# A minibinder for a KEOPS complex subunit

The binder covers an exposed β-strand and the neighbouring helical face of a KEOPS complex subunit from Pyrodictiaceae. The starting design, 65 residues long, pairs its third strand with that target strand and lays its helix against the helical face.

Target sequence: MVNSLLARIKVAVRVKGLNEKALAIVEALKPDDKTAPSWLHVVERIEGGDLVLEVEAPLERLGSVRNTVNEILEFLYASLKTIEAIGRESEKKQ

Starting binder: LRRLRVRIERVPPDDDGRVRASAEIDFDSDDARIRIEVEVENPPESELEEAVVIYLLLAALAFRR

Backbone model:
């Protein structure tokens, strides 16, 4: 059933300046989409070198949206730290 | 040790009554910048303002770990 009268929340998380690194991060996220509840919409895309993750749900589900965004932010932080470490190793080889 | 800068900006509601807010979070040691934008469609007036503020506050607290 569709309920068009409910308030909805949409949260966009944009990571700026990733450029070519954005694709690797998006591919790492894709398996988690399959376990989402039917009322939770998570979309990943790349816009001009930026990674954009959108989470949308009914506003009554704000707690679930917060948890999902927190998980995304923790994943992004860990991924950015990993990419930083790989870059340092490449510099040492040069 | 990371440092977080959080700026919260509210945009006036448009003619459709949508409420939007954004926050920007900088990872000083990582050179990456994260922008969080929140939009609520069909908001109840009192719950929207509180929900947006609570959401942004909780997102900022998650980064303190």
């Amino acid at each position: 059933m569709v309920n068009s009268l409910l308030a909805r929340i949409k949260v966009a998380v944009r990571v700026k300046g990733l450029n070519e690194k954005a694709l690797a991060i998006v591919e790492a996220l894709k398996p988690d989409d399959k376990t989402a509840p039917s009322w939770l919409h998570v979309v990943e895309r790349i816009e001009g070198g930026d990674l954009v993750l959108e989470v949308e749900a009914p506003l009554e589900r704000l707690g679930s949206v917060r948890n999902t965004v927190n998980e995304i932010l923790e994943f992004l932080y860990a991924s950015l730290k990993t990419i930083e470490a790989i870059g340092r190793e490449s510099e040492k080889k040069q | 040790l990371r440092r977080l800068r959080v700026r919260i900006e509210r945009v006036p509601p448009d003619d459709d009554g949508r409420v939007r807010a954004s926050a920007e979070i900088d990872f000083d040691s990582d050179d990456a910048r994260i922008r969080i934008e929140v939009e609520v469609e069909n908001p109840p007036e009192s719950e929207l303002e509180e929900a947006v503020v609570i959401y942004l506050l909780l997102a900022a607290l998650a980064f303190r770990r």

Every structure and binding outcome here is a prediction, with no measurement behind it. All mutations are in the binder, and each variant is built on and compared with the best design so far, the incumbent.

## The paired strand and the helical face

The first variant combines D31Y, E37R, Y55F and A62V. Loop residue D31 has no steady target contact, and strand residue E37 shares a backbone hydrogen bond with target A12. In the helix, Y55 nestles among target V11, L62, V65, R66 and V69, while A62 touches target N70.

With these mutations, the modelled binder appears to bind more tightly, and the variant becomes the incumbent. Y31 lies against target Y77, L80 and K81, and V62 reaches target L73, E74 and Y77, though binder F27 loses its hold on target Y77 and L80. R37 and F55 keep their predecessors' contacts. Extra nonpolar coverage and removal of a hydroxyl from a greasy site could both help, but no mutation is isolated.

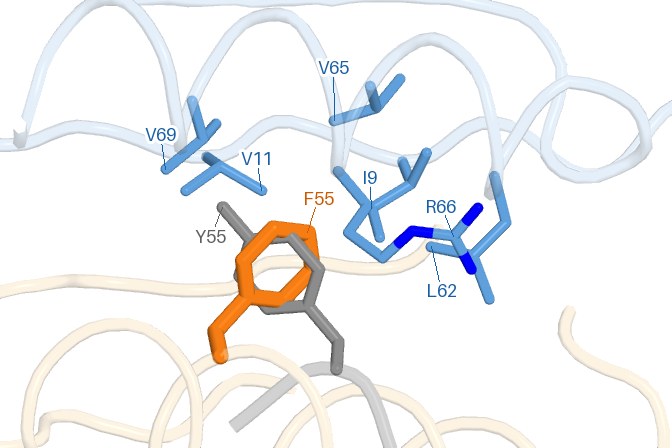
Y55F among target I9, V11, L62, V65, R66 and V69, with the old side chain gray, the new one orange and target residues blue. Each close-up shows one of several predicted models, with close polar atoms joined by dashes; the description keeps to bonds found in a majority of the models.

Next come D26W, R33E, E39W and R65S. D26 grazes target K16, while R33 and E39 bond through their backbones to target K16 and K10. R65 forms a salt bridge with target E74 and leans on Y77.

What this set does to predicted binding is weaken it. The backbone bonds survive and W39 rests on target K10 and A12, but W26 and S65 find no steady partner. The added aromatic surface apparently fails to offset losses elsewhere.

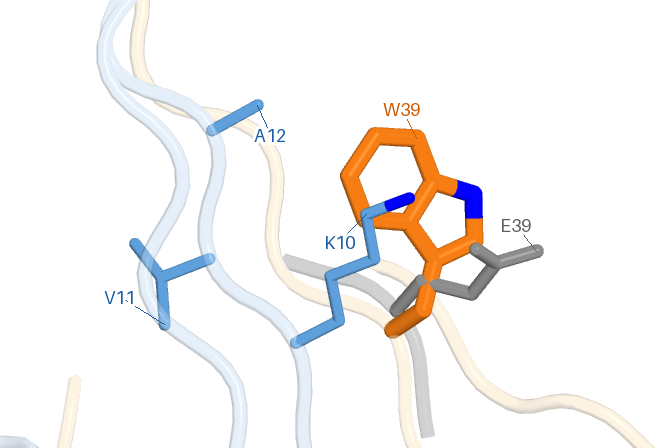
E39W beside target K10, V11 and A12.

V38A, I54L, L58F and A59L alter the strand and helix together. V38 sits against target I9 and V11, I54 against target L62 and R66, and L58 against target R66, V69 and N70. A59 only brushes target L73.

The likely effect, as computed, is that binding gets weaker. A38 scarcely reaches the target, L54 and L59 make no lasting contact, and F58 retains only target R66. All the replacements are hydrophobic, which suggests that shape matters here as well as greasiness.

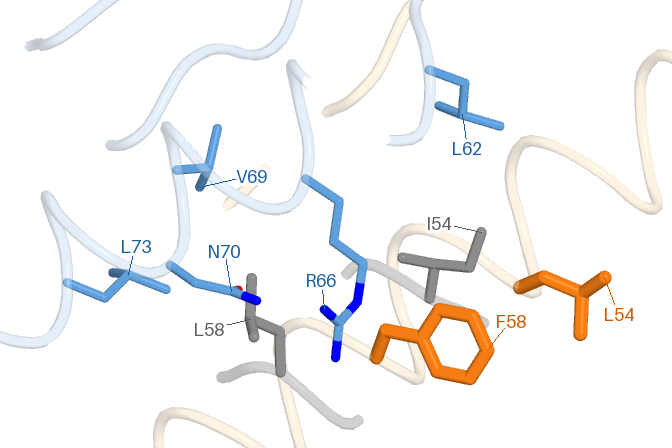
L58F and I54L near target L62, R66, V69, N70 and L73.

V38I and F63W enlarge the side chains touching target I9 and V11, and target L73 and Y77, respectively. According to the prediction, they make the binder no better or worse at holding the target, so the incumbent stays. I38 keeps the same partners, while W63 retains target Y77 and trades L73 for L76. Both sites seem to have room for a larger residue of the same kind.

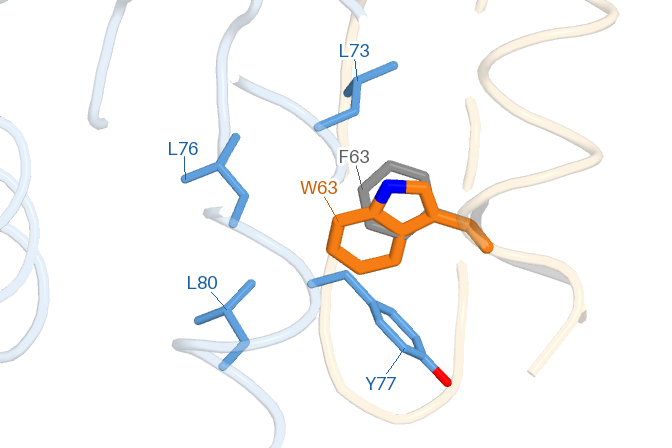
F63W beside target L73, L76, Y77 and L80.

The next variant carries R35F, E41Q, L58Q and F63Y. R35 and E41 pair with the backbone of target R14 and R8, and R35 lies near the like charge of target K16. L58 contacts target R66, V69 and N70, and F63 contacts target L73 and Y77.

Swapped into the incumbent, these changes impair modelled binding. The strand pairing holds, Q58 hydrogen-bonds to target R66, and Y63 keeps only target Y77. Binder I54 and V62 also lose target R66 and L73, respectively, so looser helix packing may outweigh any relief of charge repulsion.

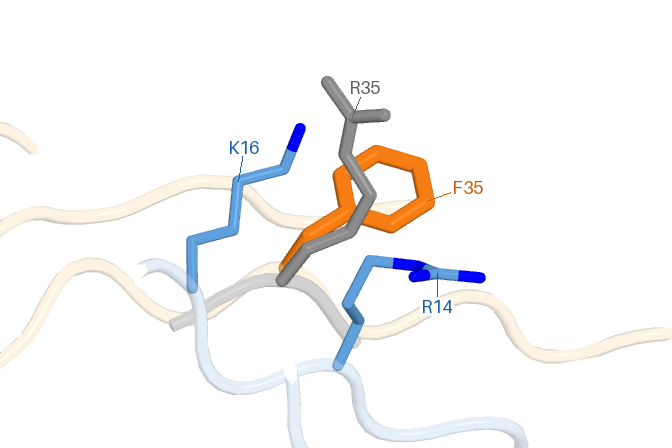
R35F near target R14 and K16.

## Along the strand edge and the binder helix

V40L and E41T sit at the end of the paired strand, where V40 touches target I9 and E41 bonds to the backbone of target R8. Compared with the incumbent, the pair is predicted to enhance affinity, and both mutations are carried forward.

L40 and T41 keep the same partners, and distant binder R65 gains a hydrogen bond involving the backbone with target Y77. Leucine may fill the space beside target I9 better, and threonine generally favors strands, but the contacts do not settle the cause.

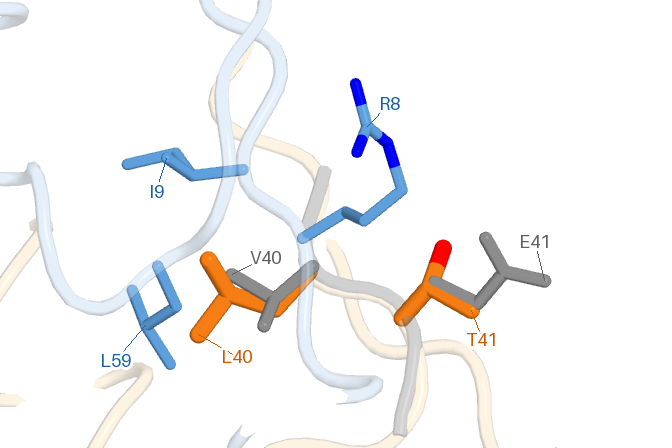
V40L and E41T near target R8, I9 and L59.

R35P, E39L, F55Y and L58A follow. R35 and E39 pair with target R14 and K10. F55 sits among target I9, V11, L62, V65, R66 and V69, and L58 touches target R66 and N70.

With this combination, the binder appears in the model to bind far less tightly, and no reliable bound arrangement emerges. Proline lacks a backbone NH, so placing it within the paired strand is a plausible cause. Tyrosine at 55 is a weaker suspect, since the starting design accommodates it.

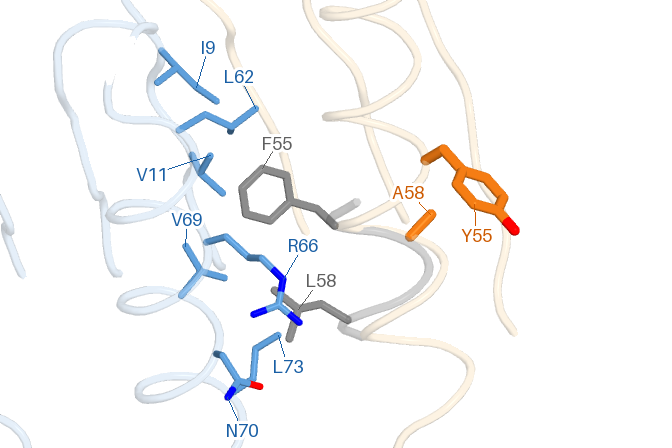
F55Y and L58A, with the variant laid onto the earlier pose, near target I9, V11, L62, R66, V69, N70 and L73.

R35D reverses the charge near target K16, at the position paired with target R14. It comes with F63I, which replaces the ring against target L73 and Y77.

What the two do to computed binding is weaken it greatly. D35 keeps the backbone bond, but I63 has no steady contact and binder V62 loses target E74. Aspartate's poor fit to strands and the missing ring could each cost more than the charge reversal returns.

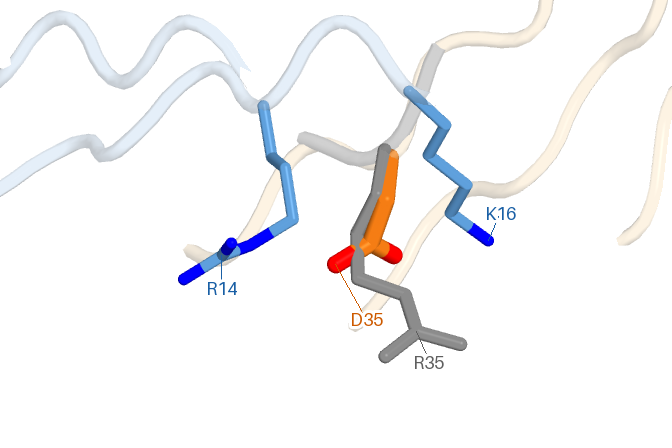
R35D beside target R14 and K16.

A32Y, R35K, I36V and R65Y arrive together. A32 skims target L80, R35 pairs with target R14, I36 touches target L73, and R65 engages target E74 and Y77.

The likely effect is that predicted binding gets much weaker. K35 keeps the pairing and Y32 reaches target L80, but binder Y31 loses target Y77 and K81. V36 touches target V13 instead of L73, and Y65 makes no steady contact. The new loop tyrosine may displace its neighbour, though the blame cannot be separated.

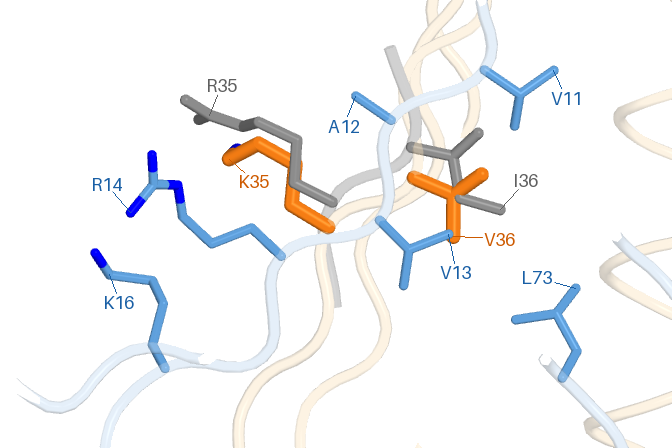
R35K and I36V near target V11, A12, V13, R14, K16 and L73.

L58E puts an acid where leucine meets target R66 and N70, and R65M removes the arginine engaging target E74 and Y77. According to the prediction, the binder holds the target about as well as before, and the incumbent stays.

E58 preserves the leucine's contacts and adds a salt bridge to target R66, while M65 has no stable partner. A gain may cancel a loss, or both changes may matter little.

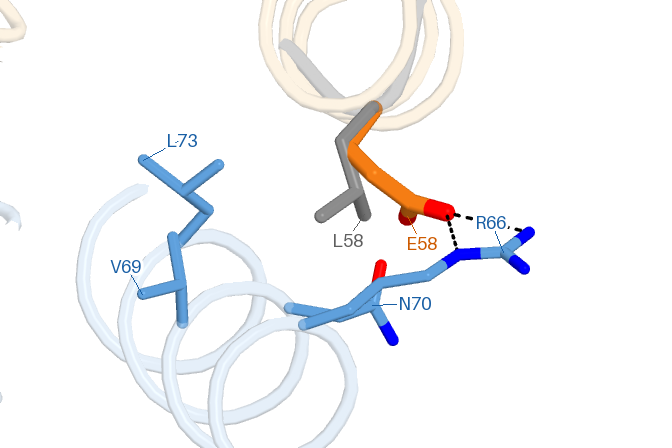
L58E beside target R66, V69, N70 and L73.

E39D shortens the acidic residue whose backbone pairs with target K10. Swapped into the incumbent, it leaves predicted binding essentially unaltered and is not kept. D39 maintains the backbone bond, which does not require a long side chain, although binder R65 loses its hydrogen bond to target Y77.

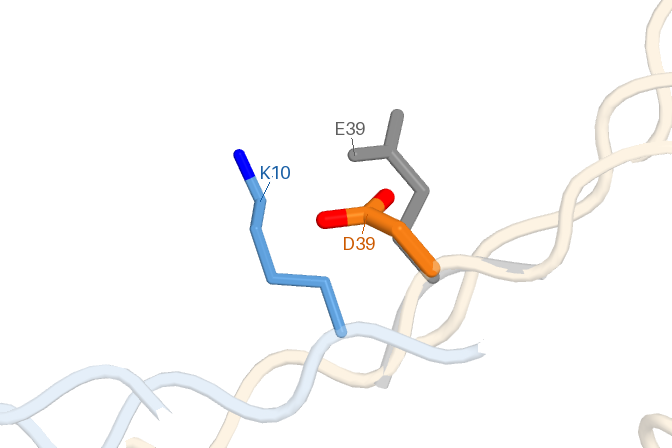
E39D next to target K10.

## The binder helix and its nonpolar neighbours

G17A, I54R, A59V and F63M form the next variant. Loop residue G17 has no steady target contact, I54 rests on target L62 and R66, A59 grazes target L73, and F63 meets target L73 and Y77.

Compared with the incumbent, this set is predicted to reduce affinity. R54 keeps only target L62, and A17, V59 and M63 make no lasting contact. Binder V38 and L40 both lose target I9. Losing the ring at 63 and adding a positive charge near target R66 may unsettle the packing.

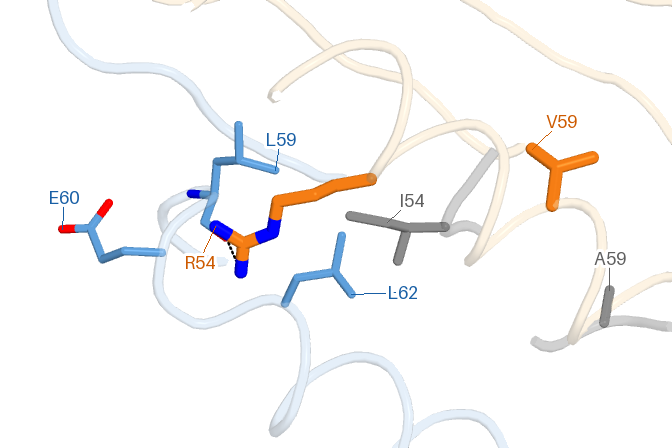
I54R and A59V, with the old binder laid onto the new pose, near target L59, E60 and L62.

I34L changes the strand residue against target V15, and L58P changes the helix residue against target R66 and N70. With both, the binder is expected to bind far less tightly.

L34 makes only glancing contacts, P58 now lies against target Y77, and binder I54 leaves target L62 and R66. This rearrangement fits proline's tendency to disrupt helices, although I34L may contribute.

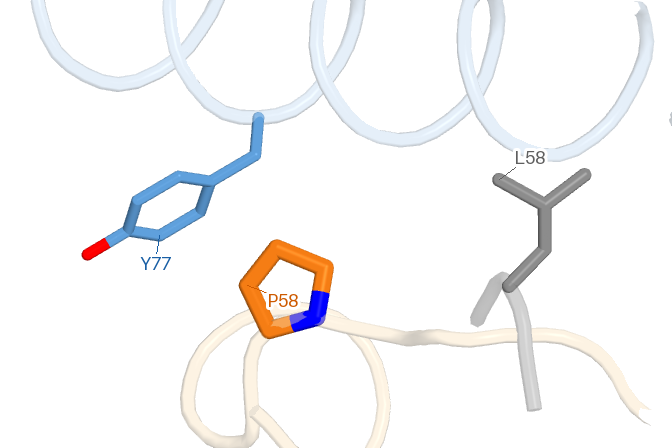
L58P, with the old binder laid onto the new pose, beside target Y77.

F63L alone replaces the ring touching target L73 and Y77. What it does to modelled binding is weaken it. L63 makes no steady contact, binder F55 loses target R66 and V69, and binder L58 loses target N70.

A large aromatic residue here probably helps seat the whole helix. That fits the tolerance of tryptophan and the lost contacts of isoleucine and methionine, while the tyrosine variant suggests that a ring alone is no guarantee.

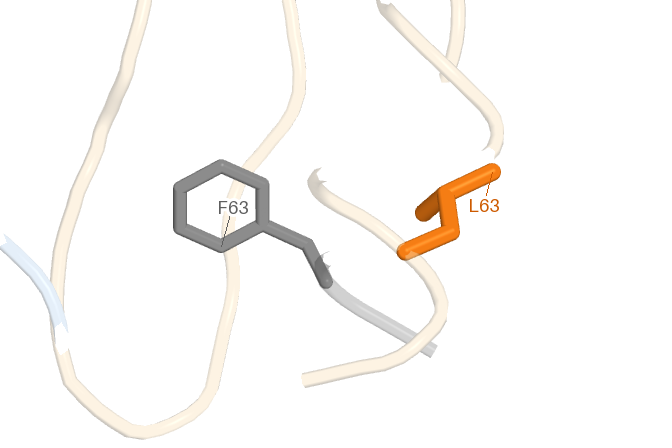
F63L, with the old binder laid onto the new pose and no target residue close enough to draw.

R37Y, N42S, F55Q and L58V are tried together. R37 pairs with target A12, and loop residue N42 touches target V2. F55 fills the site around target I9, V11, L62 and V69, and L58 meets target R66 and N70.

The likely effect is that computed binding gets far weaker. The binder shifts position: Y37 keeps its backbone bond and S42 brushes target N3 and A7, but Q55 and V58 lose steady contact. Replacing the deeply packed ring with a polar amide is a plausible main cause.

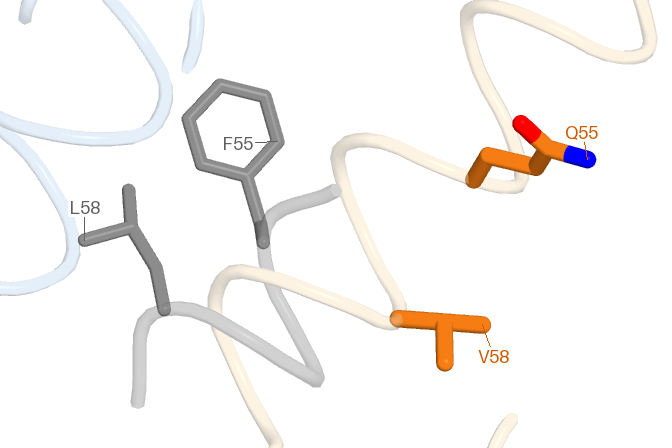
F55Q and L58V, with the old binder laid onto the new pose and no target residue close enough to draw.

## Around the target's lysines and R66

R33P changes the start of the paired strand, where R33 lies against target K16 and bonds to its backbone. According to the prediction, it makes the binder better at holding the target, and this variant becomes the incumbent.

P33 keeps both interactions, presumably accepting the hydrogen bond through its carbonyl. Binder R65 loses its salt bridge to target E74 and its packing against Y77, so added contacts do not explain the gain. Proline may stiffen the entry to the strand while removing a positive charge beside target K16.

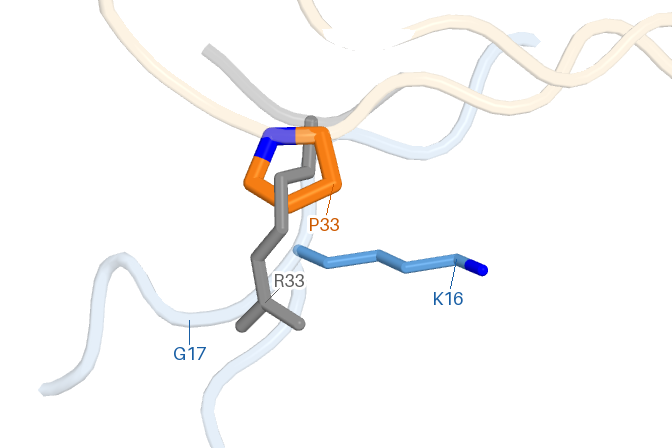
R33P beside target K16 and G17.

L58K places a lysine where leucine touches target R66 and N70. Swapped into the incumbent, it severely impairs predicted binding. K58 finds no steady partner, and the salt bridges from binder D26 and E39 to target K16 and K10 disappear. Lost packing and repulsion from target R66 are likely causes, consistent with glutamate being tolerated here in an earlier variant.

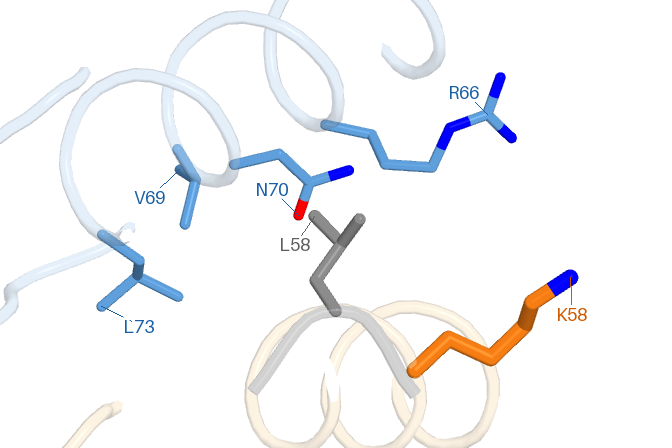
L58K near target R66, V69, N70 and L73.

E39D is now tried on the incumbent carrying P33, in which E39 makes both a backbone bond and a salt bridge with target K10. Compared with that incumbent, it is predicted to reduce affinity sharply.

D39 keeps the backbone bond but loses the salt bridge, probably because it is too short. The same mutation is neutral in the earlier background, which lacks that bridge, so its cost seems to depend on the surrounding design.

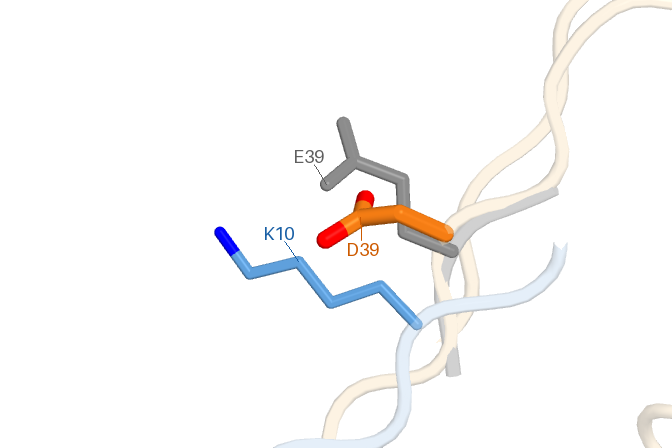
E39D beside target K10.

## What this target wants from a binder

The best design carries D31Y, R33P, E37R, V40L, E41T, Y55F and A62V. It is predicted to bind far better than the start, with a confidently modelled interface.

Final binder: LRRLRVRIERVPPDDDGRVRASAEIDFDSDYAPIRIRVELTNPPESELEEAVVIFLLLAALVFRR

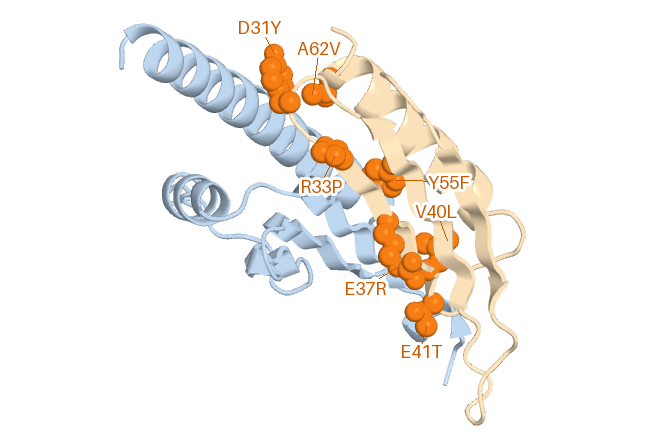
The whole final complex, with the target pale blue, the binder pale orange and side chains that differ from the start as orange spheres.

The predictions favor a strand whose positions 33, 35, 37, 39 and 41 pair with the backbone of target K16, R14, A12, K10 and R8. Between them, binder I34, I36, V38 and L40 supply aliphatic side chains for target V15, L73, V11 and I9. Proline suits position 33, and acids at 26 and 39 meet target K16 and K10, with glutamate's reach preferred at 39.

On the helical face, they favor phenylalanine at 55 in the site around target V11, L62 and V69, and phenylalanine or possibly tryptophan at 63 against target Y77. Binder I54 and L58 cover target R66, with glutamate a possible alternative at 58. Binder Y31 and V62 extend the coverage around target Y77, though neither is tested alone.

The clearest things to avoid are lysine at 58, leucine at 63 and aspartate at 39 where glutamate bridges to target K10. Less certainly, because they come with other mutations, the predictions also disfavor glutamine at 55 and proline in the middle of the paired strand or the helix.